# Tuning a nanobody against arsenate reductase

The target is arsenate reductase from Methanocorpusculaceae, possibly a single domain of it: MPSILFLCTYNSVRSQIAEGVCRQLHPDWNINSAGVARGNISPYVVRCLEESGCDCSNMQAKHLTELPDQTYDVIIVLCENAWGARDHFPKTKKLLFHPIRSPEPWIGEDELSDYRRTRDELRQWMLDELSAVL

The starting binder is a nanobody, numbered sequentially like the target: QVQLAESGGGLVQPGGSLRLSCSASGGTDSIKFMGWYRQAPGKQRELVASISTGSIVFTNYADSVKGRFTISRDNVEKRVYLEMNNLKPEDTAVYYCNAEDDYREYWGQGTQVTVSS

Predicted complex (target, then binder):
Amino acid sequence: MPSILFLCTYNSVRSQIAEGVCRQLHPDWNINSAGVARGNISPYVVRCLEESGCDCSNMQAKHLTELPDQTYDVIIVLCENAWGARDHFPKTKKLLFHPIRSPEPWIGEDELSDYRRTRDELRQWMLDELSAVL
Amino acid sequence: QVQLAESGGGLVQPGGSLRLSCSASGGTDSIKFMGWYRQAPGKQRELVASISTGSIVFTNYADSVKGRFTISRDNVEKRVYLEMNNLKPEDTAVYYCNAEDDYREYWGQGTQVTVSS
């Protein structure tokens, strides 16, 4: 079973969306997320993932030091600031830098539009690229 | 609302030096990362350097500037500095201060750096 860790700066937005999408595509994989700082989960992220069927009841923002001690098959880093802390990451077979723009409320038609864009772009990237990384 | 103000850009000859400064004001308590990006005409904005503001310092540099540029911080005043040495024409760009909190990024207006004979 592949083990994947998504990292962003705060584990509030981007890595939470990525974890949620990846779990929907691959419910039998070992998927986790964390930040290089601890923030709070964005309520827009929760709402966006719930629209696509996520059971979001156990979501939490975590610092990477709170993760179980394990080696990952791939770590995917979603922002520049998290990349800067890469000397402190857990062991991994592959380290991938895939920076993405963080969504903002009210960009687009309503407060969730930019979050949906991020979710849908990450989903497509995972469909197109993720199996080749593993 | 976090506001960022850059200063220190200008015209310099190749091999010269500049020091950029950026100050953050407004609700800055949740900002744990600040840095510098640059954008040359016709190119995408790219990271130059970033630094954490917490007790453990993480720095990140673009490969093209390592050994020539140094980022530093003053956490009391919520300032970051970029010391740019041995400047090359390829460093010519608008330099933008950036800050990140747990929900969004903030950007300054930019300061022009021009490296030319």
């Amino acid at each position: 079973m592949p083990s994947i860790l998504f990292l962003c700066t705060y584990n509030s937005v981007r890595s939470q969306i990525a974890e949620g999408v990846c779990r929907q595509l691959h419910p039998d994989w070992n998927i986790n997320s964390a930040g290089v700082a601890r923030g709070n989960i964005s309520p827009y992220v929760v709402r966006c993932l719930e629209e696509s069927g996520c059971d979001c009841s156990n979501m939490q923002a975590k610092h990477l030091t709170e993760l179980p001690d394990q080696t990952y098959d791939v770590i995917i880093v979603l922002c520049e600031n998290a990349w800067g802390a890469r000397d402190h990451f857990p062991k991994t077979k592959k380290l991938l830098f895939h920076p993405i723009r963080s969504p903002e409320p009210w960009i687009g038609e309503d407060e969730l539009s930019d979050y949906r864009r991020t979710r849908d772009e990450l989903r497509q990237w995972m469909l197109d690229e993720l199996s080749a990384v593993l | 609302q976090v506001q960022l103000a850059e200063s220190g850009g200008g015209l310099v000859q190749p091999g010269g030096s500049l020091r950029l400064s950026c100050s953050a004001s407004g609700g800055t308590d949740s900002i744990k990362f600040m840095g510098w990006y640059r954008q040359a005409p016709g190119k995408q904005r790219e990271l130059v350097a970033s630094i954490s503001t917490g007790s453990i310092v993480f720095t990140n540099y673009a490969d093209s500037v390592k050994g020539r540029f140094t980022i530093s911080r003053d956490n009391v005043e919520k300032r970051v500095y970029l010391e740019m040495n041995n400047l090359k024409p390829e460093d010519t760009a608008v330099y933008y201060c950036n800050a990140e909190d747990d929900y969004r990024e903030y950007w300054g207006q930019g300061t022009q750096v021009t490296v030319s004979s």

All structures and outcomes here are predictions drawn from modelled interfaces, not measurements.

## CDR3 and its neighbouring loops

What does I31M+E105L, a pair of swaps in the binder's CDR1 and CDR3, do to the starting design?

Result: it ranks far lower and is dropped. The binder's I31 only grazes target Y10, while its E105 forms a salt bridge with target R14. Leucine cannot pair with that charge, but the variant has no reliable pose, and either swap could be responsible.

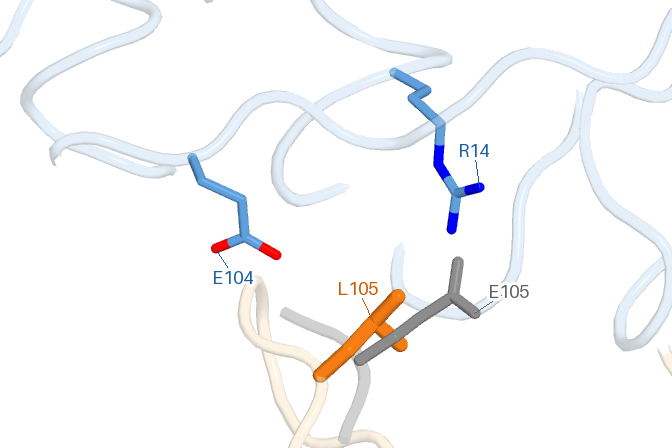
E105L near target R14 and E104, with the old side chain gray, the new one orange and target residues blue. Throughout, dashed lines are the polar contacts of just the one model drawn; the discussion ignores those that don't recur across predictions.

How does the starting design respond to T59V+D102Y, in CDR2 and CDR3?

Result: computed binding goes up, and this becomes the best design so far. Binder position 59 just brushes target G84 either way. At 102, tyrosine keeps aspartate's contacts with target Y10 and G39 and its backbone hydrogen bond to S12, but rests against N40 instead of hydrogen bonding to that residue's backbone. A broad ring may cover these loops better, though the two swaps are not separated.

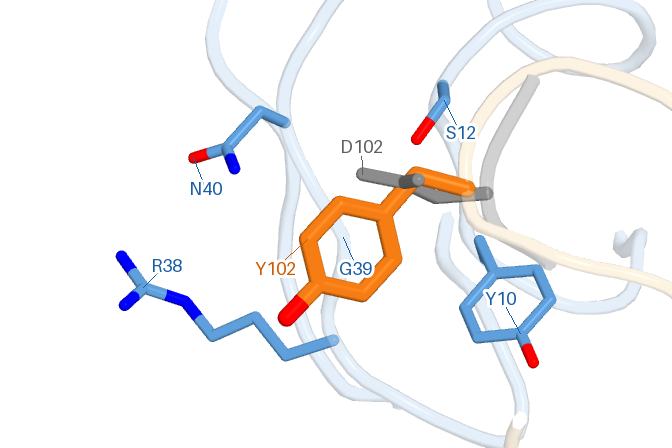
D102Y among target Y10, S12, R38, G39 and N40.

With those swaps in place, what comes of K32M+Y103F, in CDR1 and CDR3?

Result: the modelled interface deteriorates sharply, so neither swap stays. The binder's M32 preserves lysine's contacts with target Y10 and also reaches A37, while F103 lies against target S12, N40 and S42 as tyrosine does. Binder E105 loses its salt bridge to target R14, but the local contacts do little to explain the fall.

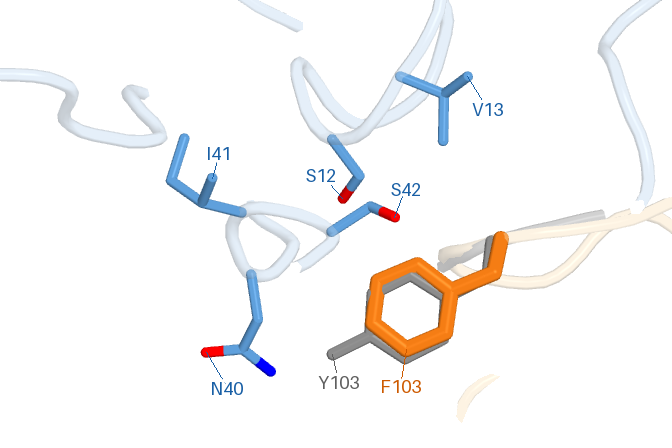
Y103F beside target S12, V13, N40, I41 and S42.

Suppose Y103F comes with a CDR3 partner instead, as D101F+Y103F?

Result: this variant also ranks much lower and is set aside. Binder position 101 hardly meets target Y10 with either side chain, and F103 adds a contact with target I41. However, binder Y102 loses its backbone hydrogen bond to target S12, and the bridge from E105 to target R14 breaks. This suggests a disturbed CDR3, without showing which swap disturbs it.

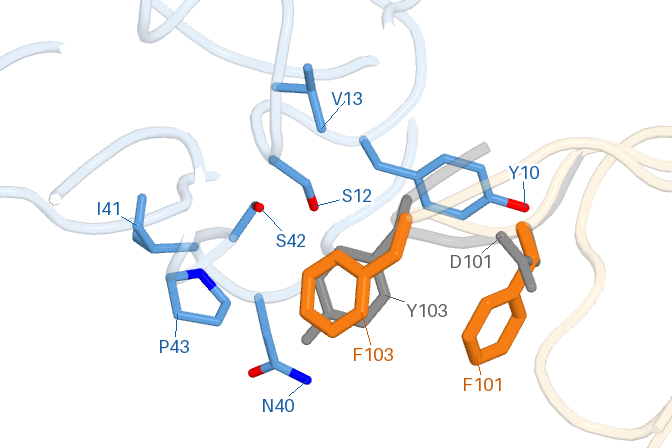
D101F+Y103F with target Y10, S12, V13, N40, I41, S42 and P43.

What about two aliphatic side chains in CDR3, Y103I+R104L?

Result: predicted binding drops steeply, and the pair is discarded. In the best design so far, binder Y103 sits against target S12, N40 and S42, and binder R104 leans on target W106. Shorter, branched side chains may fill that space poorly, but the model cannot place the variant with confidence.

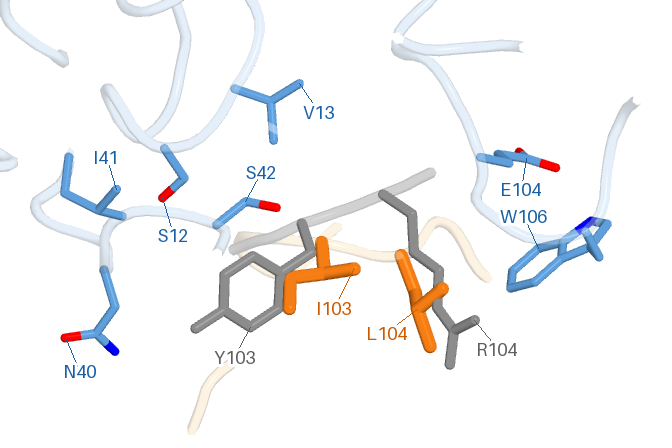
Y103I+R104L with target S12, V13, N40, I41, S42, E104 and W106.

## Around the target's Y10

How does the single CDR1 swap K32Y fare?

Result: it ranks lower, so lysine stays. Both residues lie against target Y10 and hydrogen bond to it through their backbone. The differences appear elsewhere: binder F33 leaves target V36, N60 trades packing for hydrogen bonds to the target backbone at N81 and G84, and E105 parts from target R14. The ring seems to nudge the interface without adding a contact of its own.

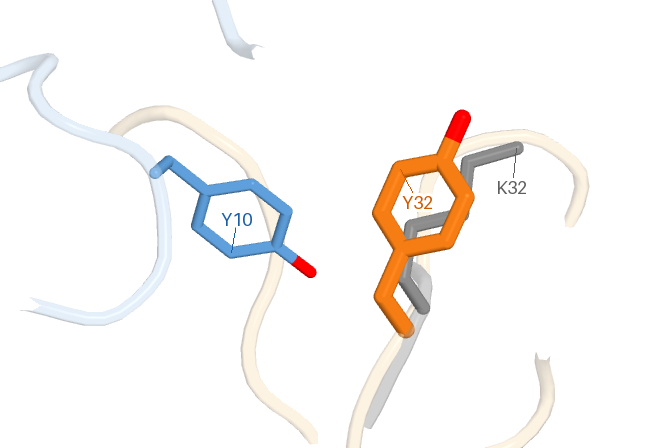
K32Y next to target Y10.

What happens when Y102F removes a hydroxyl from CDR3?

Result: computed binding is essentially unchanged, and tyrosine is retained. The binder's F102 makes the same contacts with target Y10, G39 and N40, and the same backbone hydrogen bond to S12. The hydroxyl therefore looks dispensable.

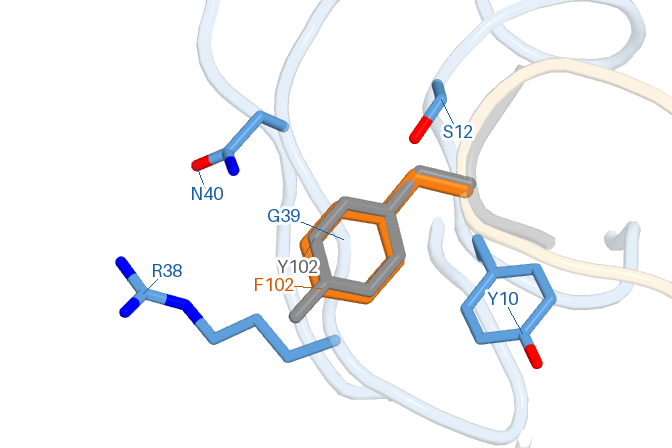
Y102F among target Y10, S12, R38, G39 and N40.

And the preceding CDR3 position, with D101L alone?

Result: the swap is expected to reduce affinity greatly and is not kept. Like aspartate, leucine only skims target Y10. Yet binder Y103 comes away from target S12 and N40, and E105 loses target R14. Together with the earlier variant containing D101F, this suggests that D101 supports the loop's shape despite having so little contact itself.

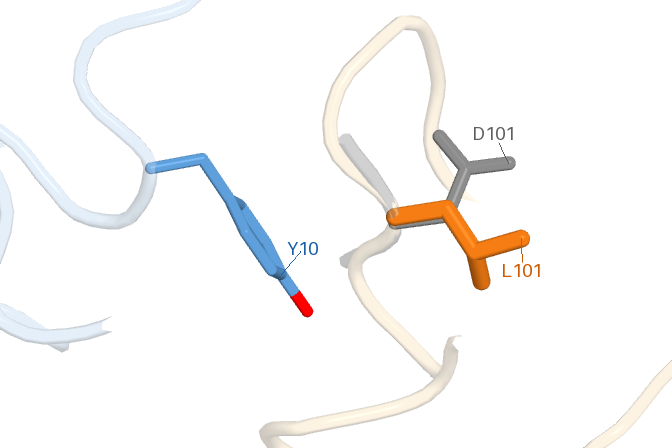
D101L near target Y10.

What follows from a charge reversal in CDR3, E100K?

Result: the variant ranks far lower and is abandoned. Binder E100 hydrogen bonds to target T9 and N81, nestles against T9 and Y10, bonds to Y10 through its backbone and forms a salt bridge with R14. Lysine would bring a positive charge toward that arginine, and its side chain cannot accept hydrogen bonds. That is a plausible cause, although no dependable pose emerges to check it against.

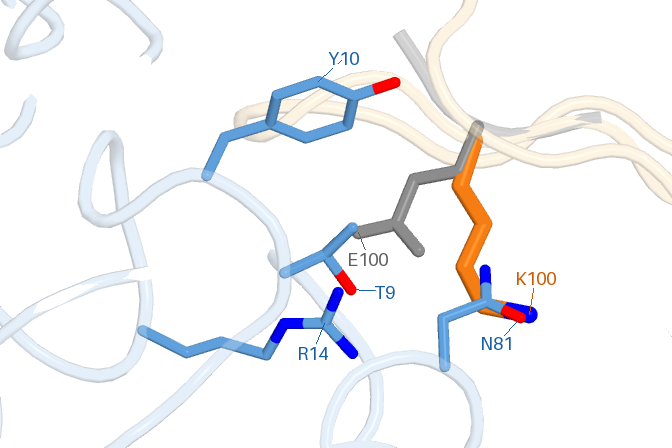
E100K, with the variant laid onto the earlier design's pose, beside target T9, Y10, R14 and N81.

## CDR1 and the far side of CDR3

How does S30N+R104W, in CDR1 and CDR3, compare with the best design so far?

Result: the modelled interface improves, and both swaps are carried forward. Binder position 30 gives up a backbone hydrogen bond to target Y10, while binder F33 gains one. Where R104 meets only target W106, W104 spreads across target Y44, P103, E104, P105, E111 and Y115. The large indole plausibly suits these prolines and aromatic rings, though S30N may contribute too. The salt bridge between binder E105 and target R14 disappears here as well, so losing it need not mean a lower rank.

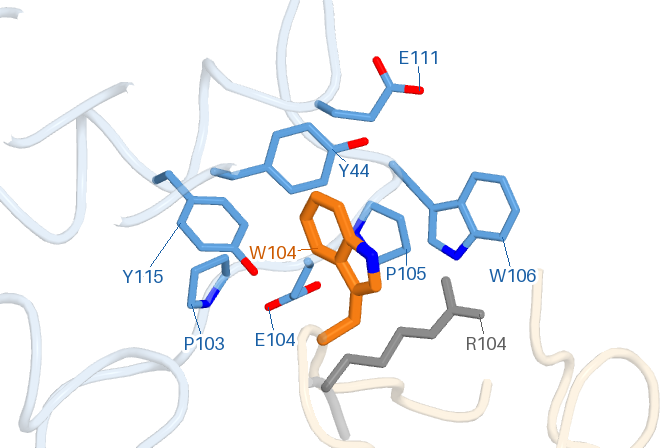
R104W against target Y44, P103, E104, P105, W106, E111 and Y115.

On this new background, what does Y102F+Y103F do?

Result: the ranking holds about level, and both tyrosines remain. Binder F102 still covers target Y10, G39 and N40, though without the backbone hydrogen bond to S12. F103 matches tyrosine's current contacts with target N40, S42 and P43 and its backbone hydrogen bond to Y115. Neither hydroxyl seems necessary here. That casts suspicion on the earlier partners of Y103F, although the background has since changed.

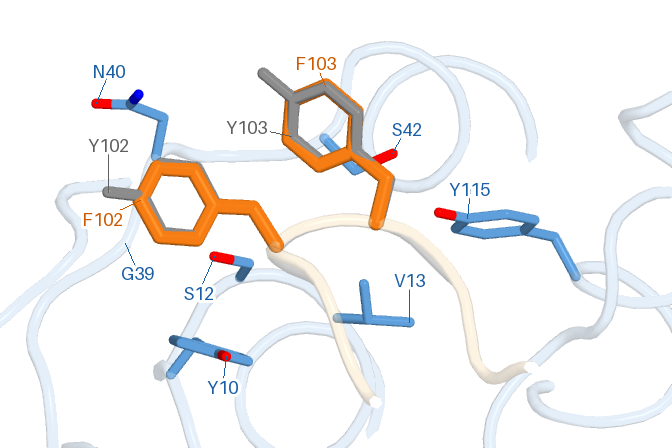
Y102F+Y103F with target Y10, S12, V13, G39, N40, S42 and Y115.

## Back at the target's T9 and Y10

What if K32V puts a small, branched side chain in CDR1?

Result: computed binding goes down a long way, and the swap is rejected. Valine still touches target Y10, but the backbone hydrogen bond is gone. Binder E100 also loses its packing with target T9, Y102 with target N40, and N60 with target G84. Since tyrosine ranks lower too while keeping that bond, lysine's slender, flexible shape or its charge may be what matters.

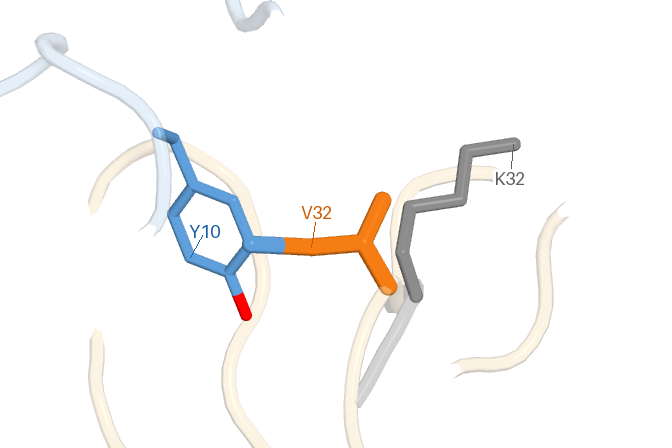
K32V next to target Y10.

Where do the adjacent CDR1 swaps K32L+F33Q lead?

Result: the variant falls far down the ranking and goes no further. Binder K32 and F33 both hold target Y10 through packing and backbone hydrogen bonds, and F33 also meets target T9, V36 and N81. Glutamine offers no ring for that surface, but with an uncertain pose and lysine also replaced, its share of the loss is unknown.

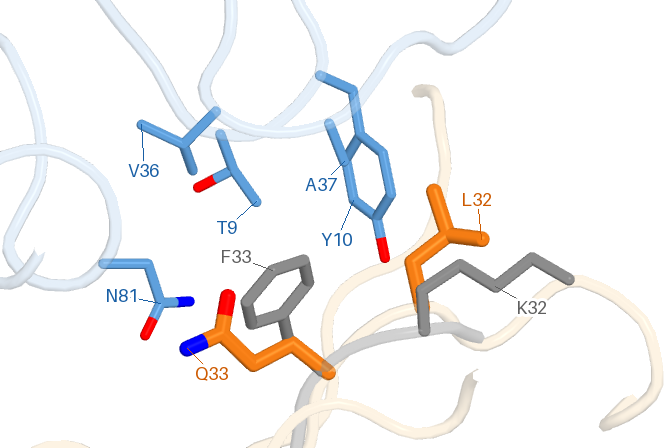
K32L+F33Q, with the variant laid onto the earlier design's pose, near target T9, Y10, V36, A37 and N81.

How does an aromatic residue fare at CDR3 position 100, in E100Y?

Result: predicted affinity is much reduced, so glutamate stays. As with lysine, no trustworthy pose is found. Tyrosine carries no positive charge, so repulsion cannot account for both outcomes. More likely, this site needs a carboxylate that can pair with target R14 while hydrogen bonding to T9 and N81.

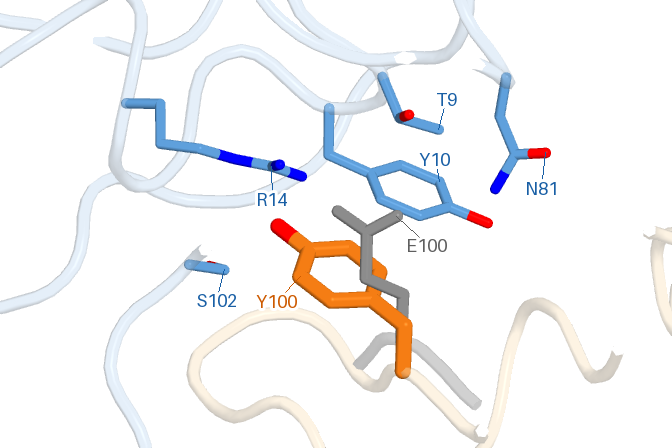
E100Y with target T9, Y10, R14, N81 and S102.

## The CDR2 edge

What does the CDR2 swap S52I bring?

Result: it is expected to enhance affinity and is adopted. The binder's serine has no lasting contact with the target, whereas isoleucine settles against target V36 and A37, a natural nonpolar match. The pose also shifts. Binder K32 now reaches target A37 and hydrogen bonds to the backbone of R38, and binder Y37 gains a hydrogen bond to target N81 as S50 loses one. Binder Q1 and Y103 leave target W106 and P43, respectively. The gain probably reflects both the new packing and this reseating.

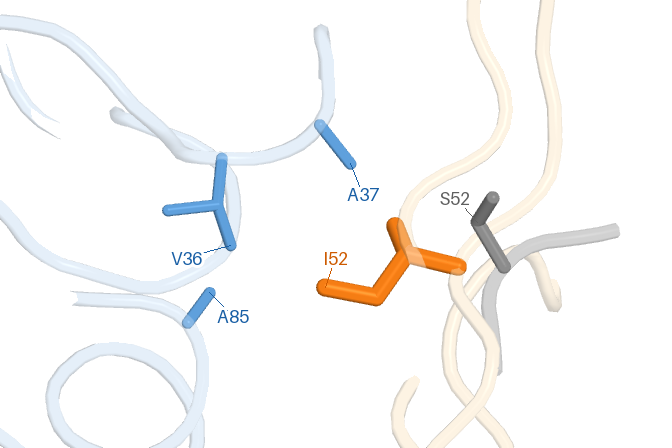
S52I, with the old binder laid onto the new pose, beside target V36, A37 and A85.

## The whole interface

The best design overall carries S30N+S52I+T59V+D102Y+R104W. It ranks far higher than the start, and its interface is predicted with confidence.

Its sequence is: QVQLAESGGGLVQPGGSLRLSCSASGGTDNIKFMGWYRQAPGKQRELVASIITGSIVFVNYADSVKGRFTISRDNVEKRVYLEMNNLKPEDTAVYYCNAEDYYWEYWGQGTQVTVSS

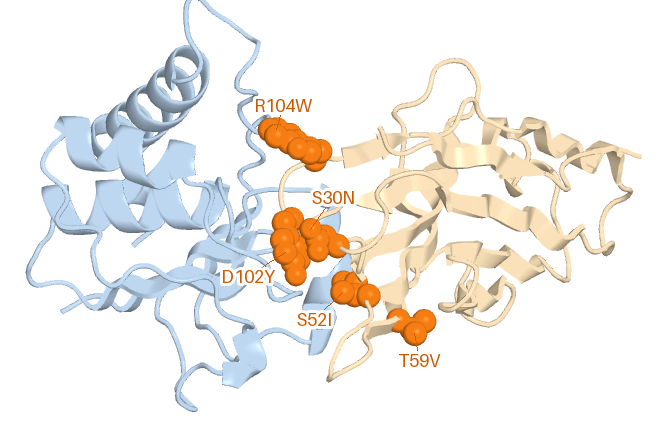
The final complex, with the target pale blue, the binder pale orange and side chains that differ from the start as orange spheres.

The predictions favor a polar anchor surrounded by rings and nonpolar side chains. The anchor is binder E100, whose carboxylate engages target T9, R14 and N81. Beside it, binder K32 and F33 hold target Y10 through both backbone and side chain.

Aromatic residues suit binder positions 102 and 103, along target Y10, S12, G39, N40 and S42, and their hydroxyls appear optional. Tryptophan at 104, introduced together with S30N, ends up against target E104, P105 and W106. Isoleucine at 52 supplies nonpolar cover for target V36 and A37. The final model adds support from binder F58 against target H63, L64 and H88, a salt bridge from binder K66 to target D87, and hydrogen bonds from binder Y37, N98 and E105 to target N81, though no variant tests these alone.

The predictions argue against lysine or tyrosine at binder position 100, against replacing K32 with the hydrophobic or aromatic residues tried, and against a hydrophobic residue in place of D101, however little that aspartate touches the target.